The target is a DUF5018 domain-containing protein from Echinicola.

Target sequence: MLLSACLQSGLEELPAFEEADITNFRFEYRWINEEGNYPQLNVQGLETLTEVDATSGTVTCVVKVPNASQDFPESIRSQVALSELVGFADISNASTIQPTDGAPVLGQLADFSQGPYEYEITAANGNKKVWILEIAGFEK

Starting nanobody (both chains are numbered sequentially): QVQLQESGGGLVQPGGSLRLSCAASGTISSLYILGWYRQAPGKERELVASISRKGYTLYAESVEGRFTISRDNVKNTLYLQMNSLKPEDTAMYYCRDFRTKSWGQGTQVTVSS

Every structure and binding outcome here comes from computation, and none from measurement.

## Trial 1

S50D+Y56K+F98N is predicted to bind much worse than the starting design. Binder S50 hydrogen-bonds to target E139, F98 rests against target V62 and A136, and Y56 grazes target L49. The variant cannot be placed reliably. An acid facing E139 and a polar residue on a hydrophobic patch are both plausible causes.

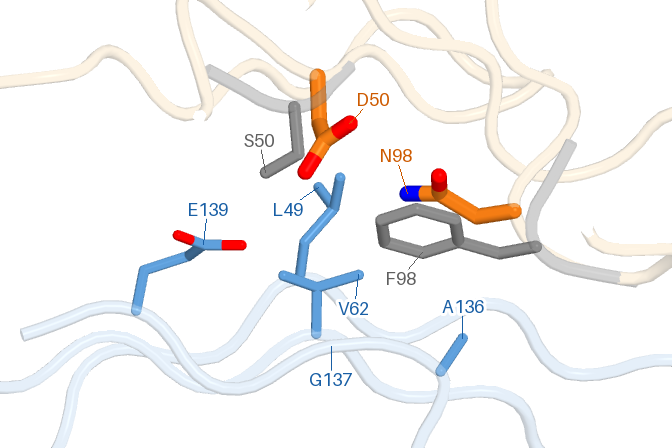
F98N and S50D near target V62, A136 and E139, with old side chains gray, new ones orange and target residues blue. Dashes in these pictures mark polar contacts in a single prediction; the text counts only contacts that most of the models share.

## Trial 2

Y32K+I33R+T57V is predicted to diminish binding sharply. Binder Y32 lies against target E51 and T60 and hydrogen-bonds to the backbone of V52 and D53. Binder I33 contacts target E51, T60 and V62, while T57 only skims target L49. No dependable complex emerges. Arginine may be too long and charged for the site of I33, though the swaps are not separated.

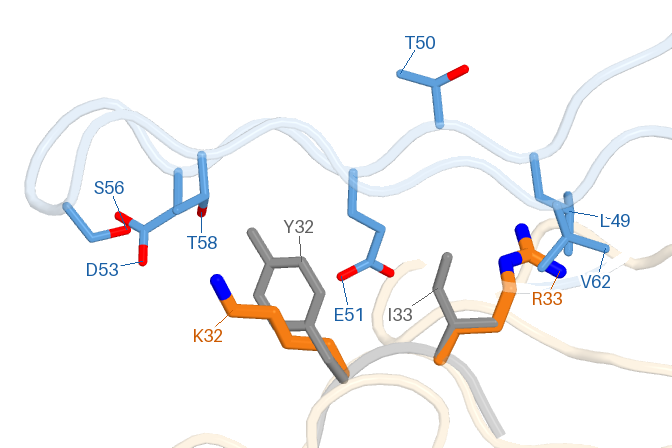
I33R and Y32K near target E51, D53 and V62, overlaid on the earlier pose.

## Trial 3

Y32K+S50A+K54H is predicted to bind much better and becomes the running best. Binder K32 trades the tyrosine's hydrogen bonds for a salt bridge with target D53, and H54 hydrogen-bonds to target E51, which K54 hardly reached. Binder A50 gives up the bonds to target E139, but the pose shifts and framework Y37 bonds to that glutamate instead. No single swap can take the credit, although the tolerance of K32 here points to I33R or T57V as the trouble in trial 2.

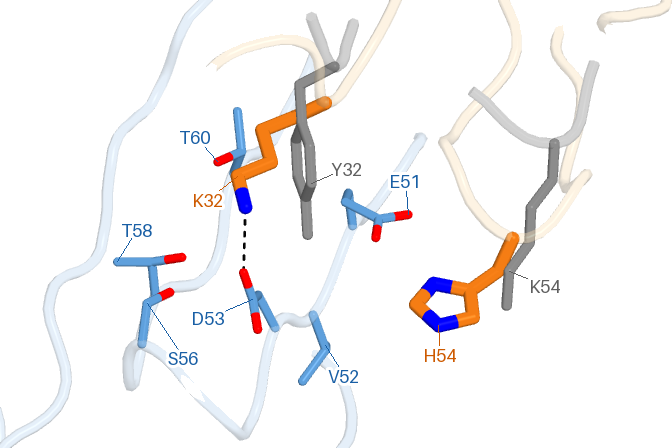
Y32K and K54H beside target E51, D53 and T60.

## Trial 4

S52Y+L58H+F98M is predicted to be very harmful, leaving the binding mode unresolved. In the running best, binder S52 sits against target L49 and E51, L58 against target E47, L49 and K64, and F98 against target V62 and A136. Tyrosine may crowd the first site, and histidine may be too polar for the second.

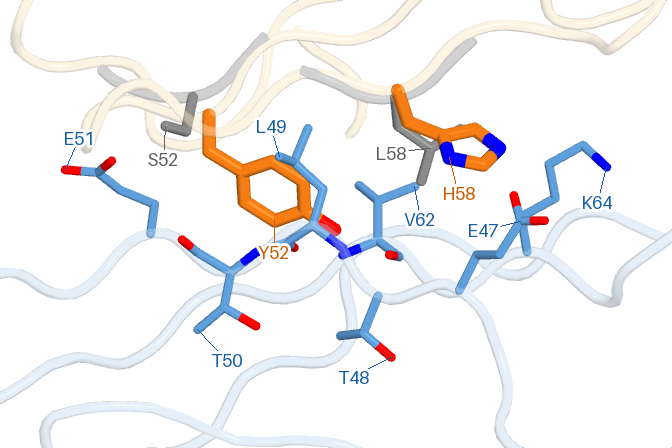
L58H and S52Y near target E47, L49, E51 and K64, overlaid on the earlier pose.

## Trial 5

H54R is predicted to bind worse. Binder R54 keeps the backbone hydrogen bond to target E51 but loses the histidine's side-chain bond and packing. A compact ring that donates a hydrogen bond seems to suit this glutamate better than a long positive side chain.

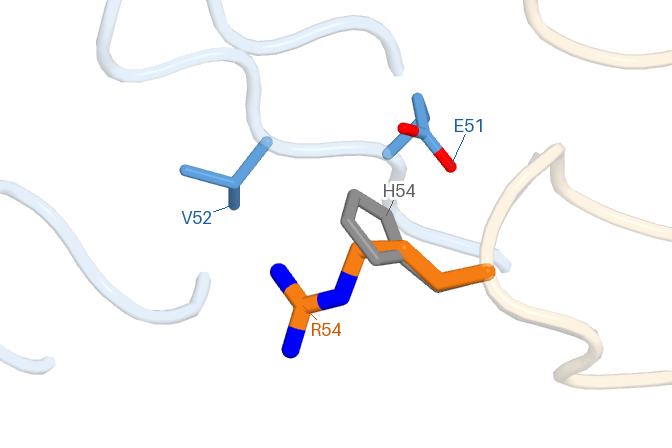
H54R next to target E51 and V52.

## Trial 6

L58A is predicted to diminish binding greatly. Binder L58 spans target E47, L49 and K64, and with alanine there the nanobody has no well-defined placement. The leucine probably anchors the interface by covering L49 and the aliphatic stems of its charged neighbours.

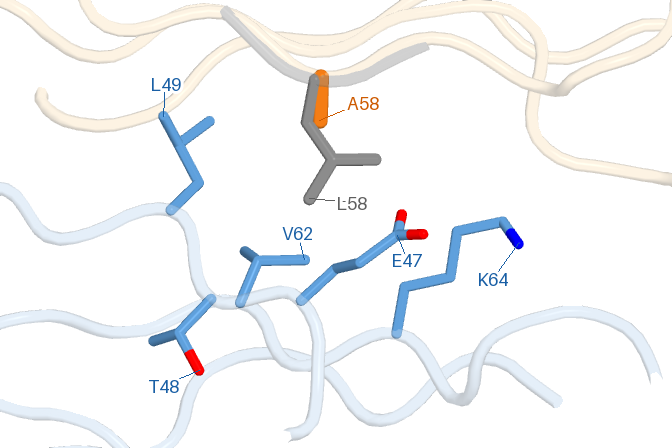
L58A near target E47, L49 and K64, overlaid on the earlier pose.

## Trial 7

S52N is predicted to boost binding and is carried forward. Binder N52 keeps the contacts with target L49 and E51 and adds a hydrogen bond to the backbone of target T50. The amide appears to reach a strand that serine cannot, outweighing the loss of binder H54's backbone bond to E51.

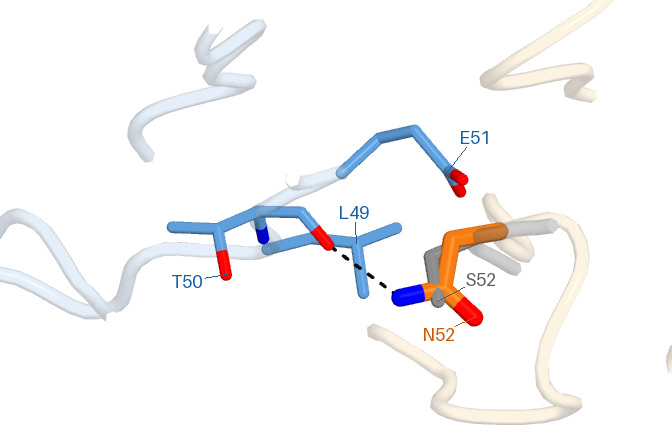
S52N beside target L49, T50 and E51.

## Trial 8

With I33P+A50V+N52L, the nanobody is predicted to bind far worse, and its position becomes uncertain. Leucine cannot make binder N52's side-chain bond to target T50. Proline may distort the backbone where binder I33 meets target L49, E51, T60 and V62, and valine adds bulk where A50 brushes target L49. Any of these could contribute.

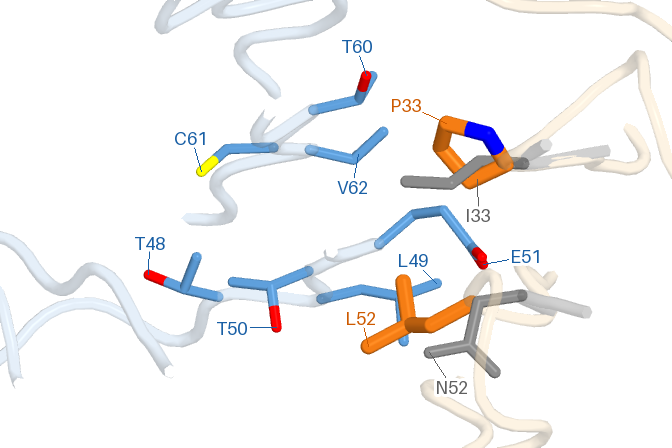
I33P and N52L near target L49, T50, E51 and V62, overlaid on the earlier pose.

## Trial 9

I33F is predicted to be strongly harmful. Binder F33 touches the same target residues as isoleucine, L49, E51, T60 and V62, but the pose moves. Binder K32 loses a hydrogen bond to target T58, and binder E61 a salt bridge with target K64. The ring is probably too large for this site.

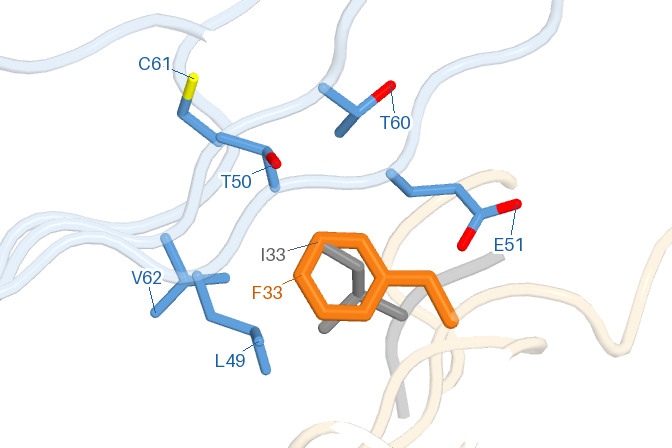
I33F against target L49, E51, T60 and V62.

## Trial 10

N52I is predicted to bind much worse, with no credible complex. Isoleucine cannot make binder N52's side-chain bond to the target T50 backbone. Serine was tolerated without that bond, so branched, nonpolar bulk beside target L49 and E51 is probably an added liability.

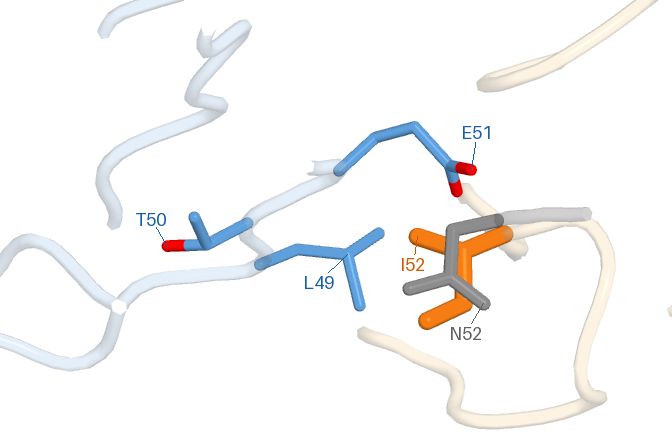
N52I near target L49, T50 and E51.

## Trial 11

T57S is predicted to be harmless but brings no gain, so the running best stands. Either binder residue only grazes target L49, and the threonine's methyl group seems dispensable.

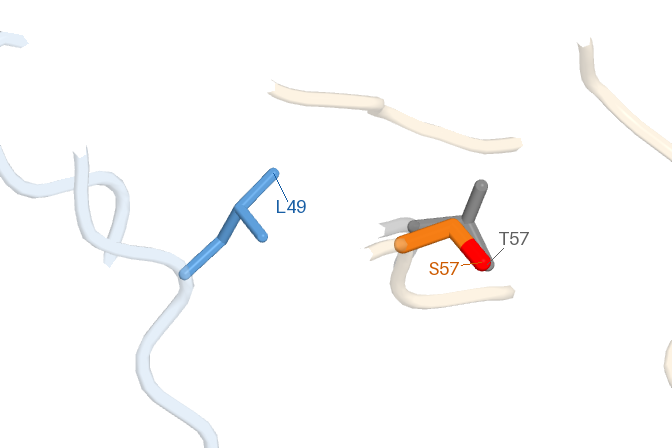
T57S near target L49.

## Trial 12

K32L+A50S+N52S is predicted to diminish binding severely, and the docking is no longer trustworthy. Leucine cannot make binder K32's salt bridge with target D53 or its hydrogen bond to target T58. The other swaps restore the starting serines in place of N52, bonded to target T50, and A50, near target L49. The lost polar bonds may add up.

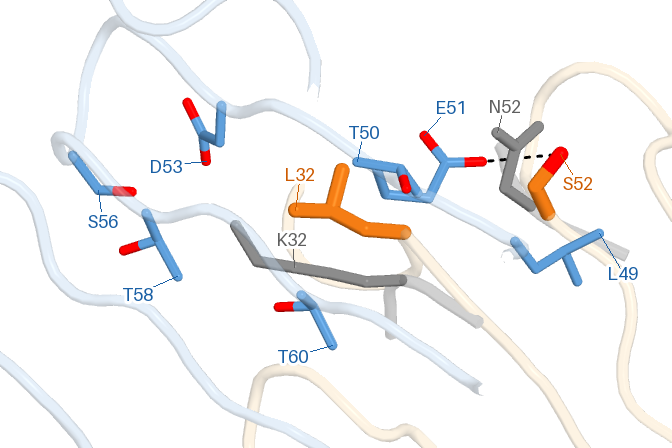
K32L and N52S near target T50, E51, D53 and T58.

## Trial 13

T100S is predicted to be helpful and joins the running best. Neither residue at this binder position holds a lasting contact with the target. Elsewhere, binder I33 gains contacts with target T50 and C61, while K32 loses its bond to target T58. These changes do not clearly explain the gain.

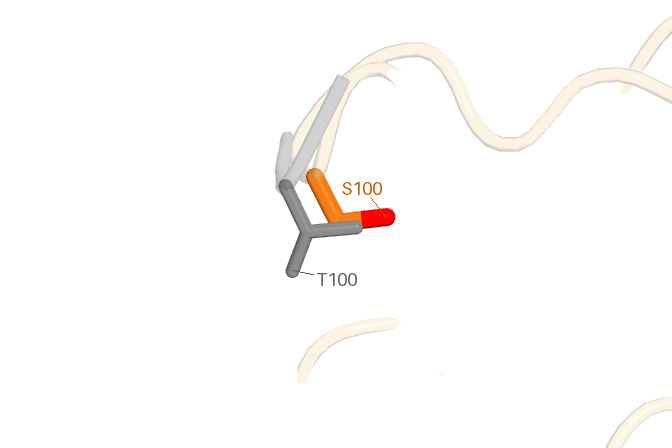
T100S, with no target residue close enough to be drawn.

## Trial 14

I33F+L58N+Y59K is predicted to bind far worse and yields no reliable arrangement. It repeats the bulky swap of trial 9 and puts a polar side chain where binder L58 covers target L49 and K64, either of which might be enough. Binder Y59 only brushes target E47 and K64.

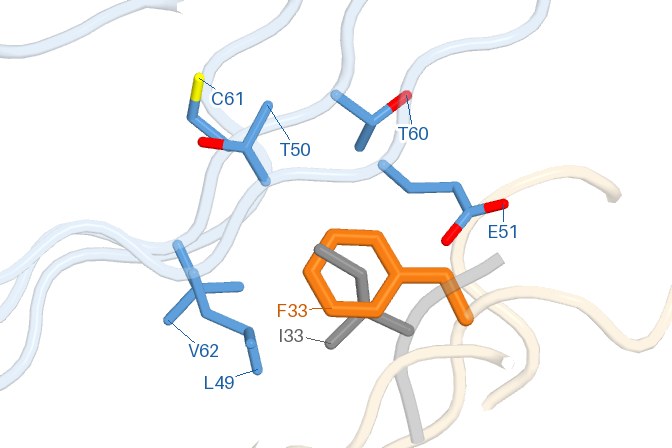
I33F near target L49, E51, T60 and V62.

## Trial 15

A50M is predicted to be harmful. Binder M50 presses against target L49 and V62, whereas alanine scarcely reaches L49. However, binder L58 trades target K64 for T48, and F98 loses target A136. The extra bulk seems to unsettle neighbouring contacts.

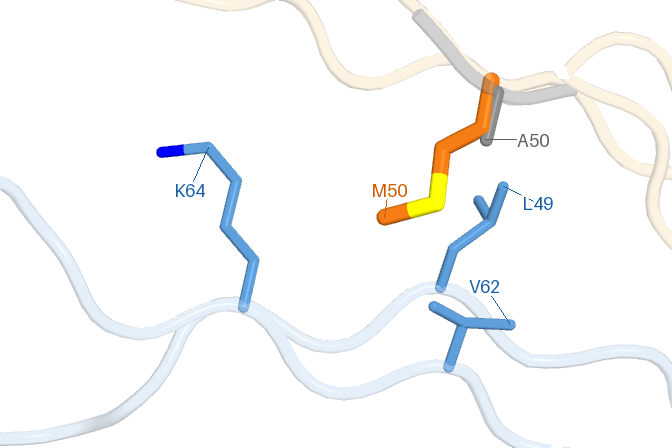
A50M beside target L49, V62 and K64.

## Trial 16

S30D is predicted to leave binding about the same and is not kept. Binder S30 has no lasting target contact, while D30 lies near the like charge of target D53. Any repulsion appears to cost little.

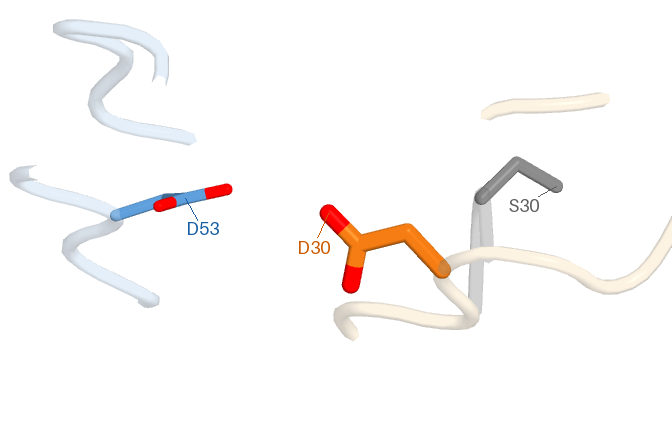
S30D near target D53.

## Trial 17

S30D+Y56S+F98M is predicted to bind better and becomes the running best. Binder D30 again lies near target D53, and S56, like the tyrosine, skims target L49. Binder M98 keeps target V62 but leaves A136, whose backbone now hydrogen-bonds to binder K101, and binder L58 gains target T48. Since S30D alone is neutral, the benefit probably involves Y56S, F98M or both.

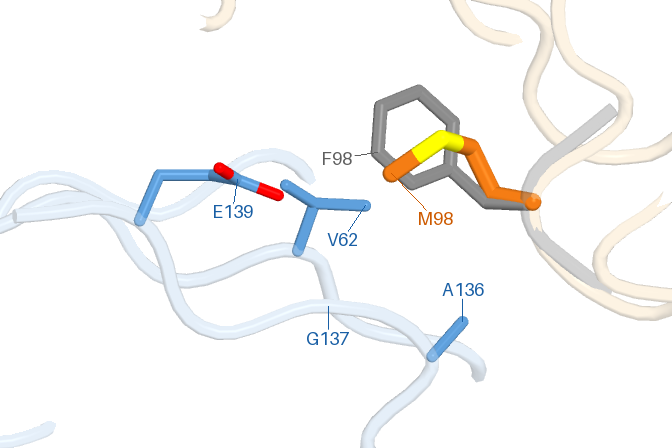
F98M near target V62 and A136.

## Trial 18

I33Q+R53S+L58I is predicted to diminish binding greatly. Binder Q33 bonds to the backbone of target L49 but loses V62. Binder S53 replaces the arginine's packing against target E51 with a hydrogen bond, and I58 keeps target L49 and gains V62 while losing E47, T48 and K64. The pose shifts, breaking the links from binder K32 to target D53 and from binder Y37 to target E139. New salt bridges from binder E61 and E64 apparently do not compensate.

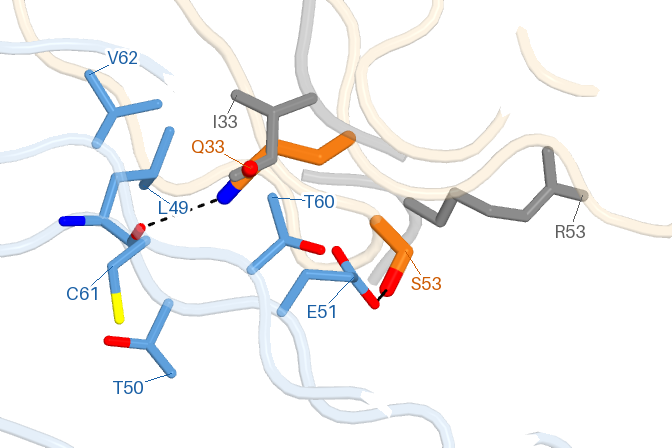
I33Q and R53S near target L49, E51 and V62.

## What the target wants

The best design overall comes from trial 17 and carries S30D+Y32K+S50A+S52N+K54H+Y56S+F98M+T100S. It is predicted to bind much better than the start, with a confidently modelled interface.

Final sequence: QVQLQESGGGLVQPGGSLRLSCAASGTISDLKILGWYRQAPGKERELVAAINRHGSTLYAESVEGRFTISRDNVKNTLYLQMNSLKPEDTAMYYCRDMRSKSWGQGTQVTVSS

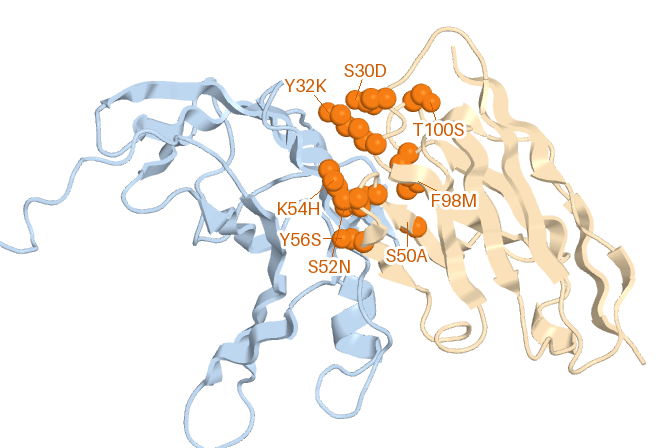
The final complex, with the target pale blue, the binder pale orange and side chains that differ from the start as orange spheres.

The predictions favor medium-sized aliphatic side chains over the target's exposed strands: binder I33 against target L49, E51, T60 and V62, and binder L58 against target E47, T48, L49 and K64. Methionine or phenylalanine at binder position 98 also covers target V62, while position 50 appears best kept small.

Around this core, they favor well-placed polar partners. Binder N52 bonds to the target T50 backbone, H54 and the backbone of R53 to target E51, and Y37 to target E139. Binder K32 and R99 form salt bridges with target D53 and E134, respectively. Positions 30 and 57 tolerate the modest swaps tried, and serine is preferred to threonine at 100 for unclear reasons.

The predictions disfavor an aromatic ring at binder position 33, a long side chain at 50, branched hydrophobic bulk at 52, arginine at 54 and truncation at 58. Although this target face is acidic, added positive charge or extra contacts are not enough to improve predicted binding unless the side chain also fits.